# Shaping a nanobody against a SpoVT-AbrB domain-containing protein

The target, a SpoVT-AbrB domain-containing protein from Eubacteriales: MSIAVIRNMDTQGRIIIPADIRKETGIRSGSTLEIATDGTTIRIRKCTPRNTGSKELRDFLEPLYKNIRCGLAISSTDCILASKGCYLPEGAQITEELRSLIQEGREMFSQSGLCPPVPDCSRKVAALFPVTLALASKKAALLLIPEPGRCLSGAECNCTRLIANMITRKCKPNE

The starting binder, a nanobody of 113 residues: DVQLQASGGGSVQAGGSLRLSCVASQNILSDGVMGWYRQVPGSQRERVALIPNDLTLYAGSVEGRFTISRDNAKNSIYLQMNNLKPEDSAVYYCRAMRGRSYWGQGTQVTVSS

Structure prediction before any mutation:
Amino acid sequence: MSIAVIRNMDTQGRIIIPADIRKETGIRSGSTLEIATDGTTIRIRKCTPRNTGSKELRDFLEPLYKNIRCGLAISSTDCILASKGCYLPEGAQITEELRSLIQEGREMFSQSGLCPPVPDCSRKVAALFPVTLALASKKAALLLIPEPGRCLSGAECNCTRLIANMITRKCKPNE
Amino acid sequence: DVQLQASGGGSVQAGGSLRLSCVASQNILSDGVMGWYRQVPGSQRERVALIPNDLTLYAGSVEGRFTISRDNAKNSIYLQMNNLKPEDSAVYYCRAMRGRSYWGQGTQVTVSS
Repeated sequence: MSIAVIRNMDTQGRIIIPADIRKETGIRSGSTLEIATDGTTIRIRKCTPRNTGSKELRDFLEPLYKNIRCGLAISSTDCILASKGCYLPEGAQITEELRSLIQEGREMFSQSGLCPPVPDCSRKVAALFPVTLALASKKAALLLIPEPGRCLSGAECNCTRLIANMITRKCKPNE
Repeated sequence: DVQLQASGGGSVQAGGSLRLSCVASQNILSDGVMGWYRQVPGSQRERVALIPNDLTLYAGSVEGRFTISRDNAKNSIYLQMNNLKPEDSAVYYCRAMRGRSYWGQGTQVTVSS
């Protein structure tokens, strides 16, 4: 049975998790932690996200692409994480405008297009659906990138929103 | 390179209005994003409003009081600021993003109580 350890929080709200507790729980430098409240108690647990790798993200895009046949991508504020139906390789640097829009953390849509996803791309992102990736301190989004002149329907946007919600839910701790 | 010229700042009493203008040296609104930011000395610049294409986005502190708009023929965006508060006092900067970021010189807005 674990013994409770007493520690003081500093003036900036920081506390050091003791080394023995880190070893016992498997927490190490770089570990992702979930911090939640339970009444007046703070629960801290190691987060093991199920679906944050590029392969797992591509697996979400495959069924979506079969239904709407539109260029698709998932991007963080830094770079493209996955794509389907358009040439956007993993790691590609996104435009400043796309980064700024992803930072807003809001769903967005424009039939005429919001911005290009990467430099020198003739296609534009028409729709942006926020997603939460468990390991990322940075915001991310699921993007619709249609060919010019392609109109997106409400049903296509609803399907995309559903997939964005599924990606977000798969990043919860489950072990 | 895109050059941005912001204007329209000034001093007003609380509850007053001002209209800011920003003119871009070339057409950027068709394939880029423009907006307004503000900065109080000692703080980071904060986003006030963005206008990606026909969508408008606002900071919560100004929503309902400020309105961003665009005139593509003049390569310009505007910020109509109504019901100004002393907390709105800052240097206001126009920003344009097309692959990279471009900033205007800034225009001072001062709201006295």

Residues are numbered sequentially along each chain, not by an antibody scheme. Every structure and every effect described here comes from computational prediction rather than measurement.

The site on the target includes a helix bearing Glu96, Glu97, Ser100, Leu101 and Glu104, a strand running from Met108 to Ser110, and the loop that follows. It offers acidic side chains, hydrophobic surface and hydrogen-bonding groups close together.

At the start, the binder meets the helix with CDR3, Val33 of CDR1 and Arg47 of the framework. CDR2 stretches from the helix across the strand to the loop, and CDR1 also reaches target Lys124. Each step makes one or more replacements in the template, the best design so far.

## CDR2 at the target's loop and helix

What is the net effect on binding when the starting design takes on N53G? A net gain is predicted. The binder's Asn53 hydrogen-bonds to target Ser112 and the backbone of Gly113, whereas glycine only grazes these two residues, Ser110 and Leu114. Next door, however, the binder's Asp54 gains a backbone hydrogen bond to target Ser110.

Glycine allows backbone shapes that other residues resist, so it may let this turn settle against the strand, repaying the lost bonds. N53G joins the template.

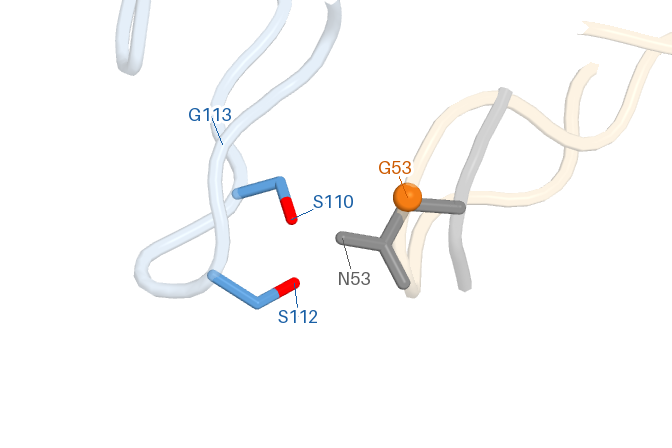
N53G beside target Ser110, Ser112 and Gly113, with the old side chain in gray, the new residue in orange and the target's residues in blue. Only one of the repeated predictions is pictured each time, with dashes for its possible hydrogen bonds; some don't hold up in repeat predictions, and the text doesn't count them.

Does L50A make this a weaker binder? Yes, much weaker, according to the prediction. The binder's Leu50 rests against target Glu104, while alanine keeps no consistent contact. Glutamate has a hydrocarbon stem that can pack against a nonpolar neighbor, and a lone methyl group is probably too short to reach it. The template keeps its leucine.

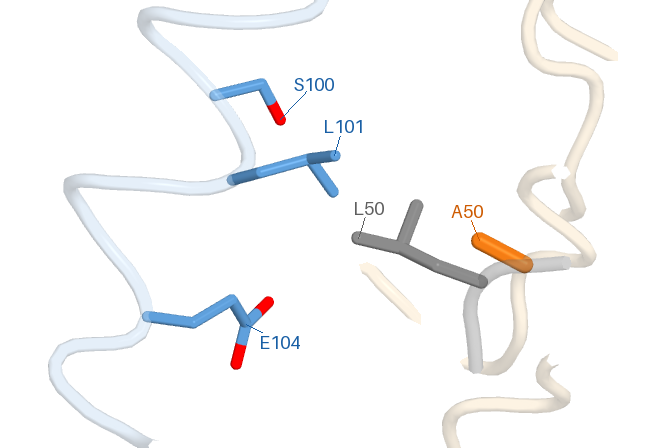
L50A with target Ser100, Leu101 and Glu104.

## CDR3 and CDR2 across the site

True or false: does M97K + S101R bind less tightly than the template? True, it is predicted to bind far less tightly. In the template, the binder's Met97 lies against target Glu96, Glu97 and Ser100, and its Ser101 brushes target Glu96. The variant cannot be placed reliably on the target, so its contacts are unknown.

Positive charges look attractive beside an acidic helix, but lysine may be a poor substitute for methionine's nonpolar packing. Either replacement could be responsible, and neither is kept.

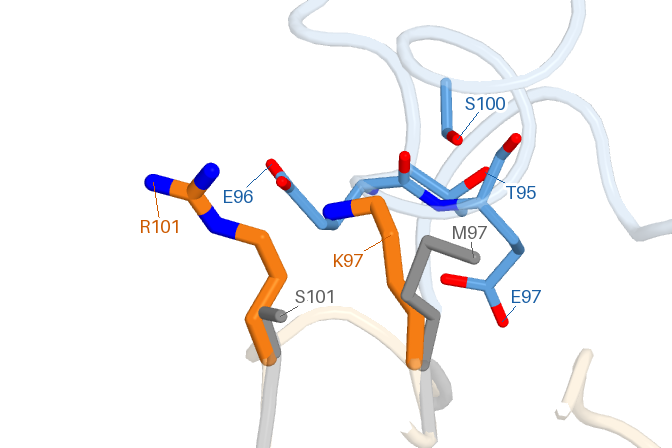
M97K + S101R laid onto the template's pose, with target Thr95, Glu96, Glu97 and Ser100.

How does L50K + G53H rate as a modification? It is predicted to be very harmful to binding, and no dependable arrangement of the complex emerges. Lysine puts a charge where the binder's Leu50 packs against target Glu104. Histidine adds a ring where the binder's Gly53 skims target Ser110 and the adjoining loop. Lost packing and a crowded turn are both plausible causes, and the template stays as it is.

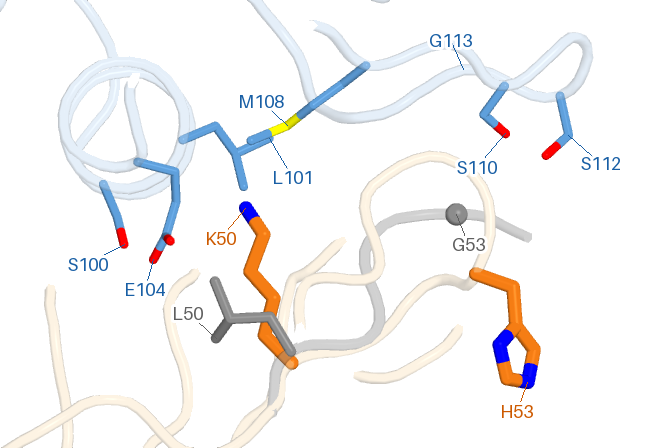
L50K + G53H laid onto the template's pose, with target residues including Glu104, Met108, Ser110 and Ser112.

True or false: would G53K + R100Q boost affinity? False, the predicted affinity falls sharply. The binder's Gly53 makes only light contact around the target loop, and its Arg100 just reaches target Glu96. The variant's position is too uncertain to show new contacts.

Both variants that put a large side chain at position 53 fare badly, which suggests a need for small size or flexibility there. Each carries a second replacement, though, and this one removes a positive charge near the acidic helix. The pair is dropped.

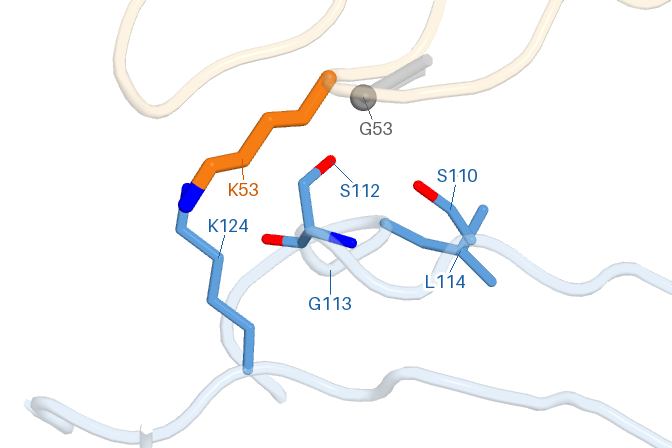
G53K laid onto the template's pose, with target Ser110, Ser112, Gly113, Leu114 and Lys124.

## CDR1 and the flank of CDR2

How would binding shift with L29F + T56I? It is predicted to strengthen. Neither binder position has a lasting contact with the target before or after, and the binder's Ser30 loses its backbone hydrogen bond to target Lys124.

The contacts do not explain this gain. The new side chains may influence the shape of the binder's own loops, but neither can be credited separately. Both enter the template alongside N53G.

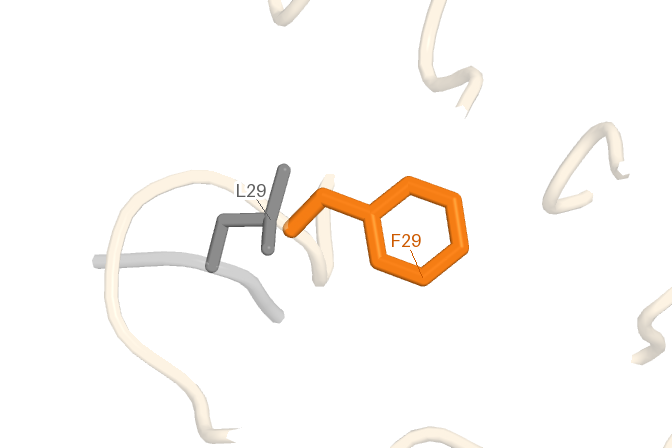
L29F, with no target residue close enough to be drawn.

## The face over the helix and strand

What is the net effect of L55F + M97H? A large net loss in binding is predicted. In the template, the binder's Leu55 sits against target Met108 and Leu114, and its Met97 covers target Glu96, Glu97 and Ser100. Rigid rings replace both side chains, and the variant finds no trustworthy placement. With two contact patches altered at once, this step cannot show which is at fault. The template is unchanged.

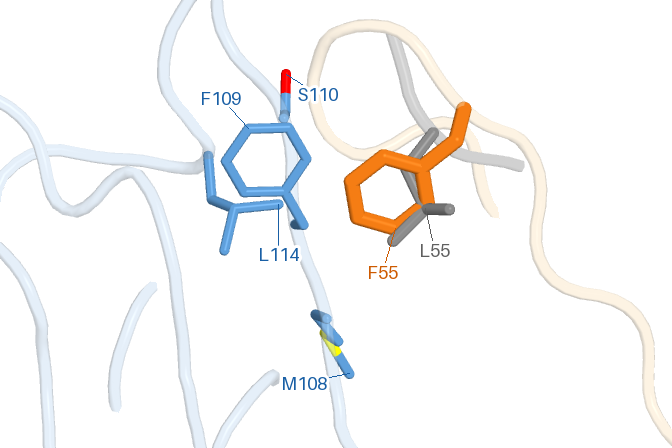
L55F laid onto the template's pose, with target Met108, Phe109, Ser110 and Leu114.

Might L50Y make the nanobody a weaker binder? Yes, it is expected to be far weaker. In the current template, the binder's Leu50 only lightly touches target Ser100, Leu101 and Glu104, so a larger residue might seem able to fill the gap. Yet with tyrosine the complex cannot be modelled with confidence. Taken with the alanine result, this suggests a space suited to a medium-sized aliphatic side chain. Leu50 stays.

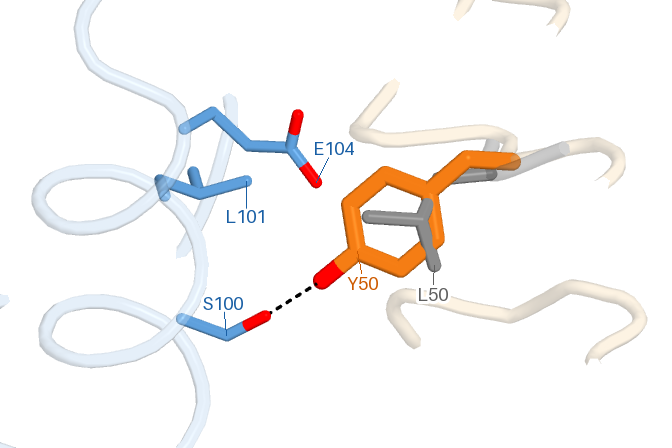
L50Y with target Ser100, Leu101 and Glu104.

True or false: would D54E + R95Y raise affinity? False, the computed affinity drops steeply. The binder's Arg95 forms a salt bridge with target Glu96 and a hydrogen bond with Ser100, while the backbone of its Asp54 bonds to target Ser110.

The variant has no reliable docking position, so the explanation rests on chemistry. Tyrosine cannot supply the salt bridge, and the longer glutamate may fit the CDR2 turn less well. Neither replacement is carried forward.

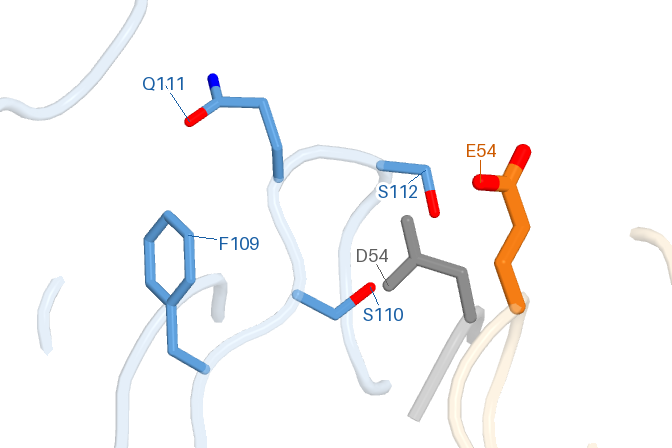
D54E laid onto the template's pose, with target Phe109, Ser110, Gln111 and Ser112.

How should P52L + R95H be rated? Very harmful to predicted binding. The binder's Pro52 nestles against target Leu101 and Leu114, bridging helix and loop, and its Arg95 holds target Glu96 and Ser100. Where the variant sits is unresolved.

Leucine is nonpolar but lacks the ring that restrains proline's backbone, and histidine is shorter than arginine and mostly uncharged. Either difference could account for the loss, and the template keeps both original residues.

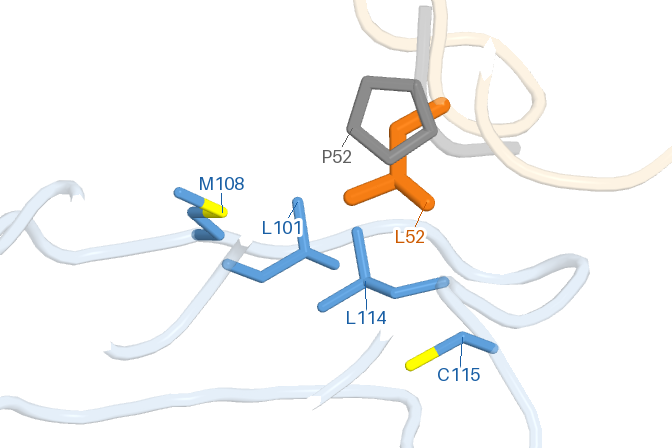
P52L laid onto the template's pose, with target Leu101, Met108, Leu114 and Cys115.

True or false: would L55F + R95N increase affinity? False, the predicted affinity stays about level. The binder's Asn95 makes no stable contact, giving up arginine's bonds to target Glu96 and Ser100. Its Phe55 keeps leucine's contact with target Met108 but not that with Leu114.

Elsewhere in the binder, Leu50 closes onto target Glu104, Leu57 leaves target Met108, and Arg47 comes near the like-charged target Arg106. A level result could mean two neutral replacements, or a gain cancelling a loss. The template is retained.

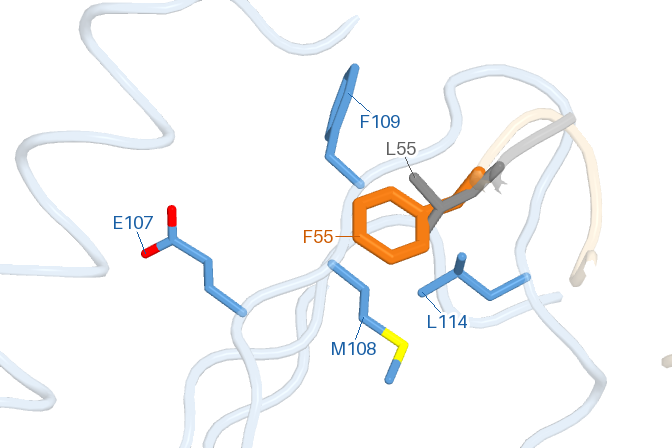
L55F with target Glu107, Met108, Phe109 and Leu114.

How would binding shift if the binder took on L50T? It is predicted to weaken greatly. Threonine loses even the light contacts that the binder's Leu50 makes with target Ser100, Leu101 and Glu104. It is shorter and more polar, so it probably leaves this space poorly filled. Alanine, tyrosine and threonine each do badly as single replacements, showing that a residue with modest contacts can still matter a great deal. Leu50 remains.

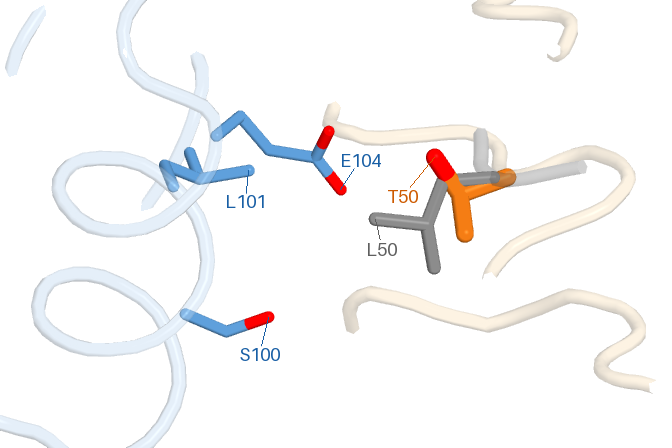
L50T with target Ser100, Leu101 and Glu104.

## The target's strand and nearby loops

What is the net effect of L55F alone? A net gain in binding is predicted. The binder's Leu55 contacts target Met108 and Leu114, whereas Phe55 lies against Met108 and Phe109, so its broad ring may suit the strand better. The binder's Leu50 also gains packing with target Glu104, while its Leu57 loses packing with target Met108. L55F joins the template.

This result clarifies two earlier pairs. Adding R95N erases the benefit of Phe55, which supports a real contribution from Arg95. Adding M97H turns the benefit into a heavy loss, which points to histidine as the harmful partner.

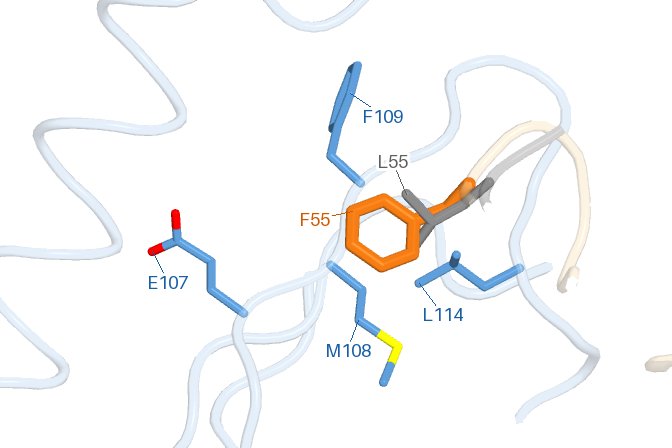
L55F with target Glu107, Met108, Phe109 and Leu114.

Does D54G make this a weaker binder? Yes, the modelled binding is weaker. In this template, the binder's Asp54 hydrogen-bonds to target Ser110 through its backbone and to Ser112 through its side chain. Glycine keeps only the backbone bond. The missing link to Ser112 is a likely cause, and two glycines in a row may also leave the turn too loose. Asp54 is kept.

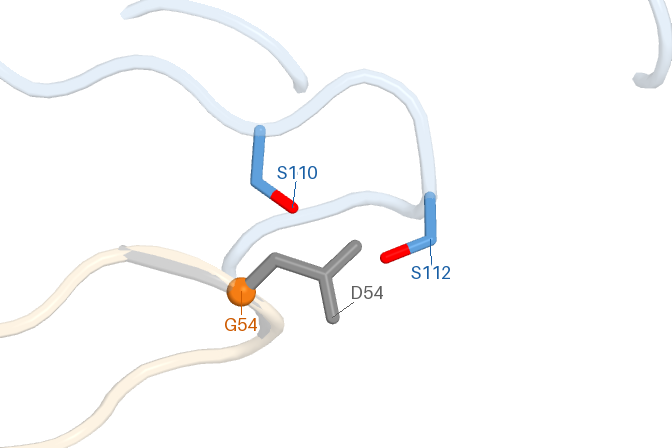
D54G with target Ser110 and Ser112.

True or false: does D31I + F55L bind less tightly than the template? True, far less tightly in the prediction. The binder's Asp31 just touches target Lys124, while isoleucine has no steady partner. Leu55 trades target Phe109 for Leu114 again, and the binder's Leu57 returns to target Met108. The binder's Ser101 also loses a hydrogen bond to target Glu96.

Undoing L55F probably explains part of the loss, and removing a negative charge near target Lys124 may add to it. Neither replacement is kept.

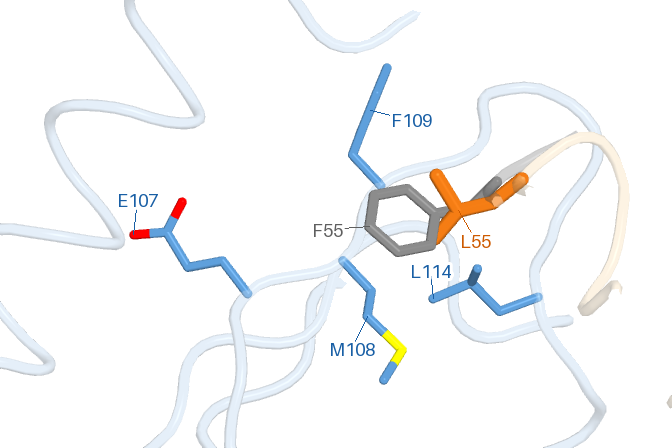
F55L with target Glu107, Met108, Phe109 and Leu114.

## The whole interface

The best design carries L29F + N53G + L55F + T56I. It is predicted to bind far better than the starting nanobody, and its interface is modelled with confidence.

Its sequence: DVQLQASGGGSVQAGGSLRLSCVASQNIFSDGVMGWYRQVPGSQRERVALIPGDFILYAGSVEGRFTISRDNAKNSIYLQMNNLKPEDSAVYYCRAMRGRSYWGQGTQVTVSS

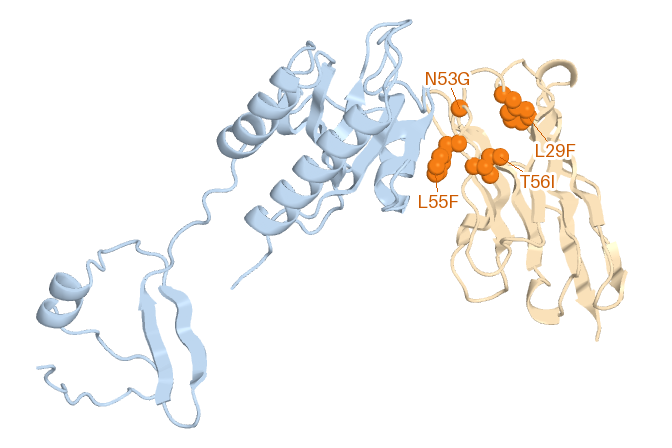
The final complex, with the target in pale blue, the binder in pale orange and the side chains that differ from the start as orange spheres.

Along the target's acidic helix, the predictions favor well-placed arginines combined with nonpolar packing. The binder's Arg95 pairs with target Glu96, its Met97 covers Glu96, Glu97 and Ser100, and its Leu50 fits against Glu104. The binder's Arg47 forms a salt bridge with target Glu104, and its Val33 and Gly99 meet target Glu97, although no step tests these three positions.

At the strand and loop, the predictions favor a CDR2 with glycine at 53, a hydrogen-bonding aspartate at 54 and an aromatic ring at 55 against target Met108 and Phe109. The binder's Pro52 supplies packing against target Leu101 and Leu114. Its Phe29 and Ile56 are favored as a pair, without steady contacts of their own.

The predictions argue most clearly against making the binder's Leu50 smaller, polar or aromatic, removing the side chain of Asp54, or giving up Arg95 or Met97. On weaker evidence from paired replacements, they also discourage bulk at position 53, replacing Pro52 or Asp31, and adding positive charge simply because the helix is acidic.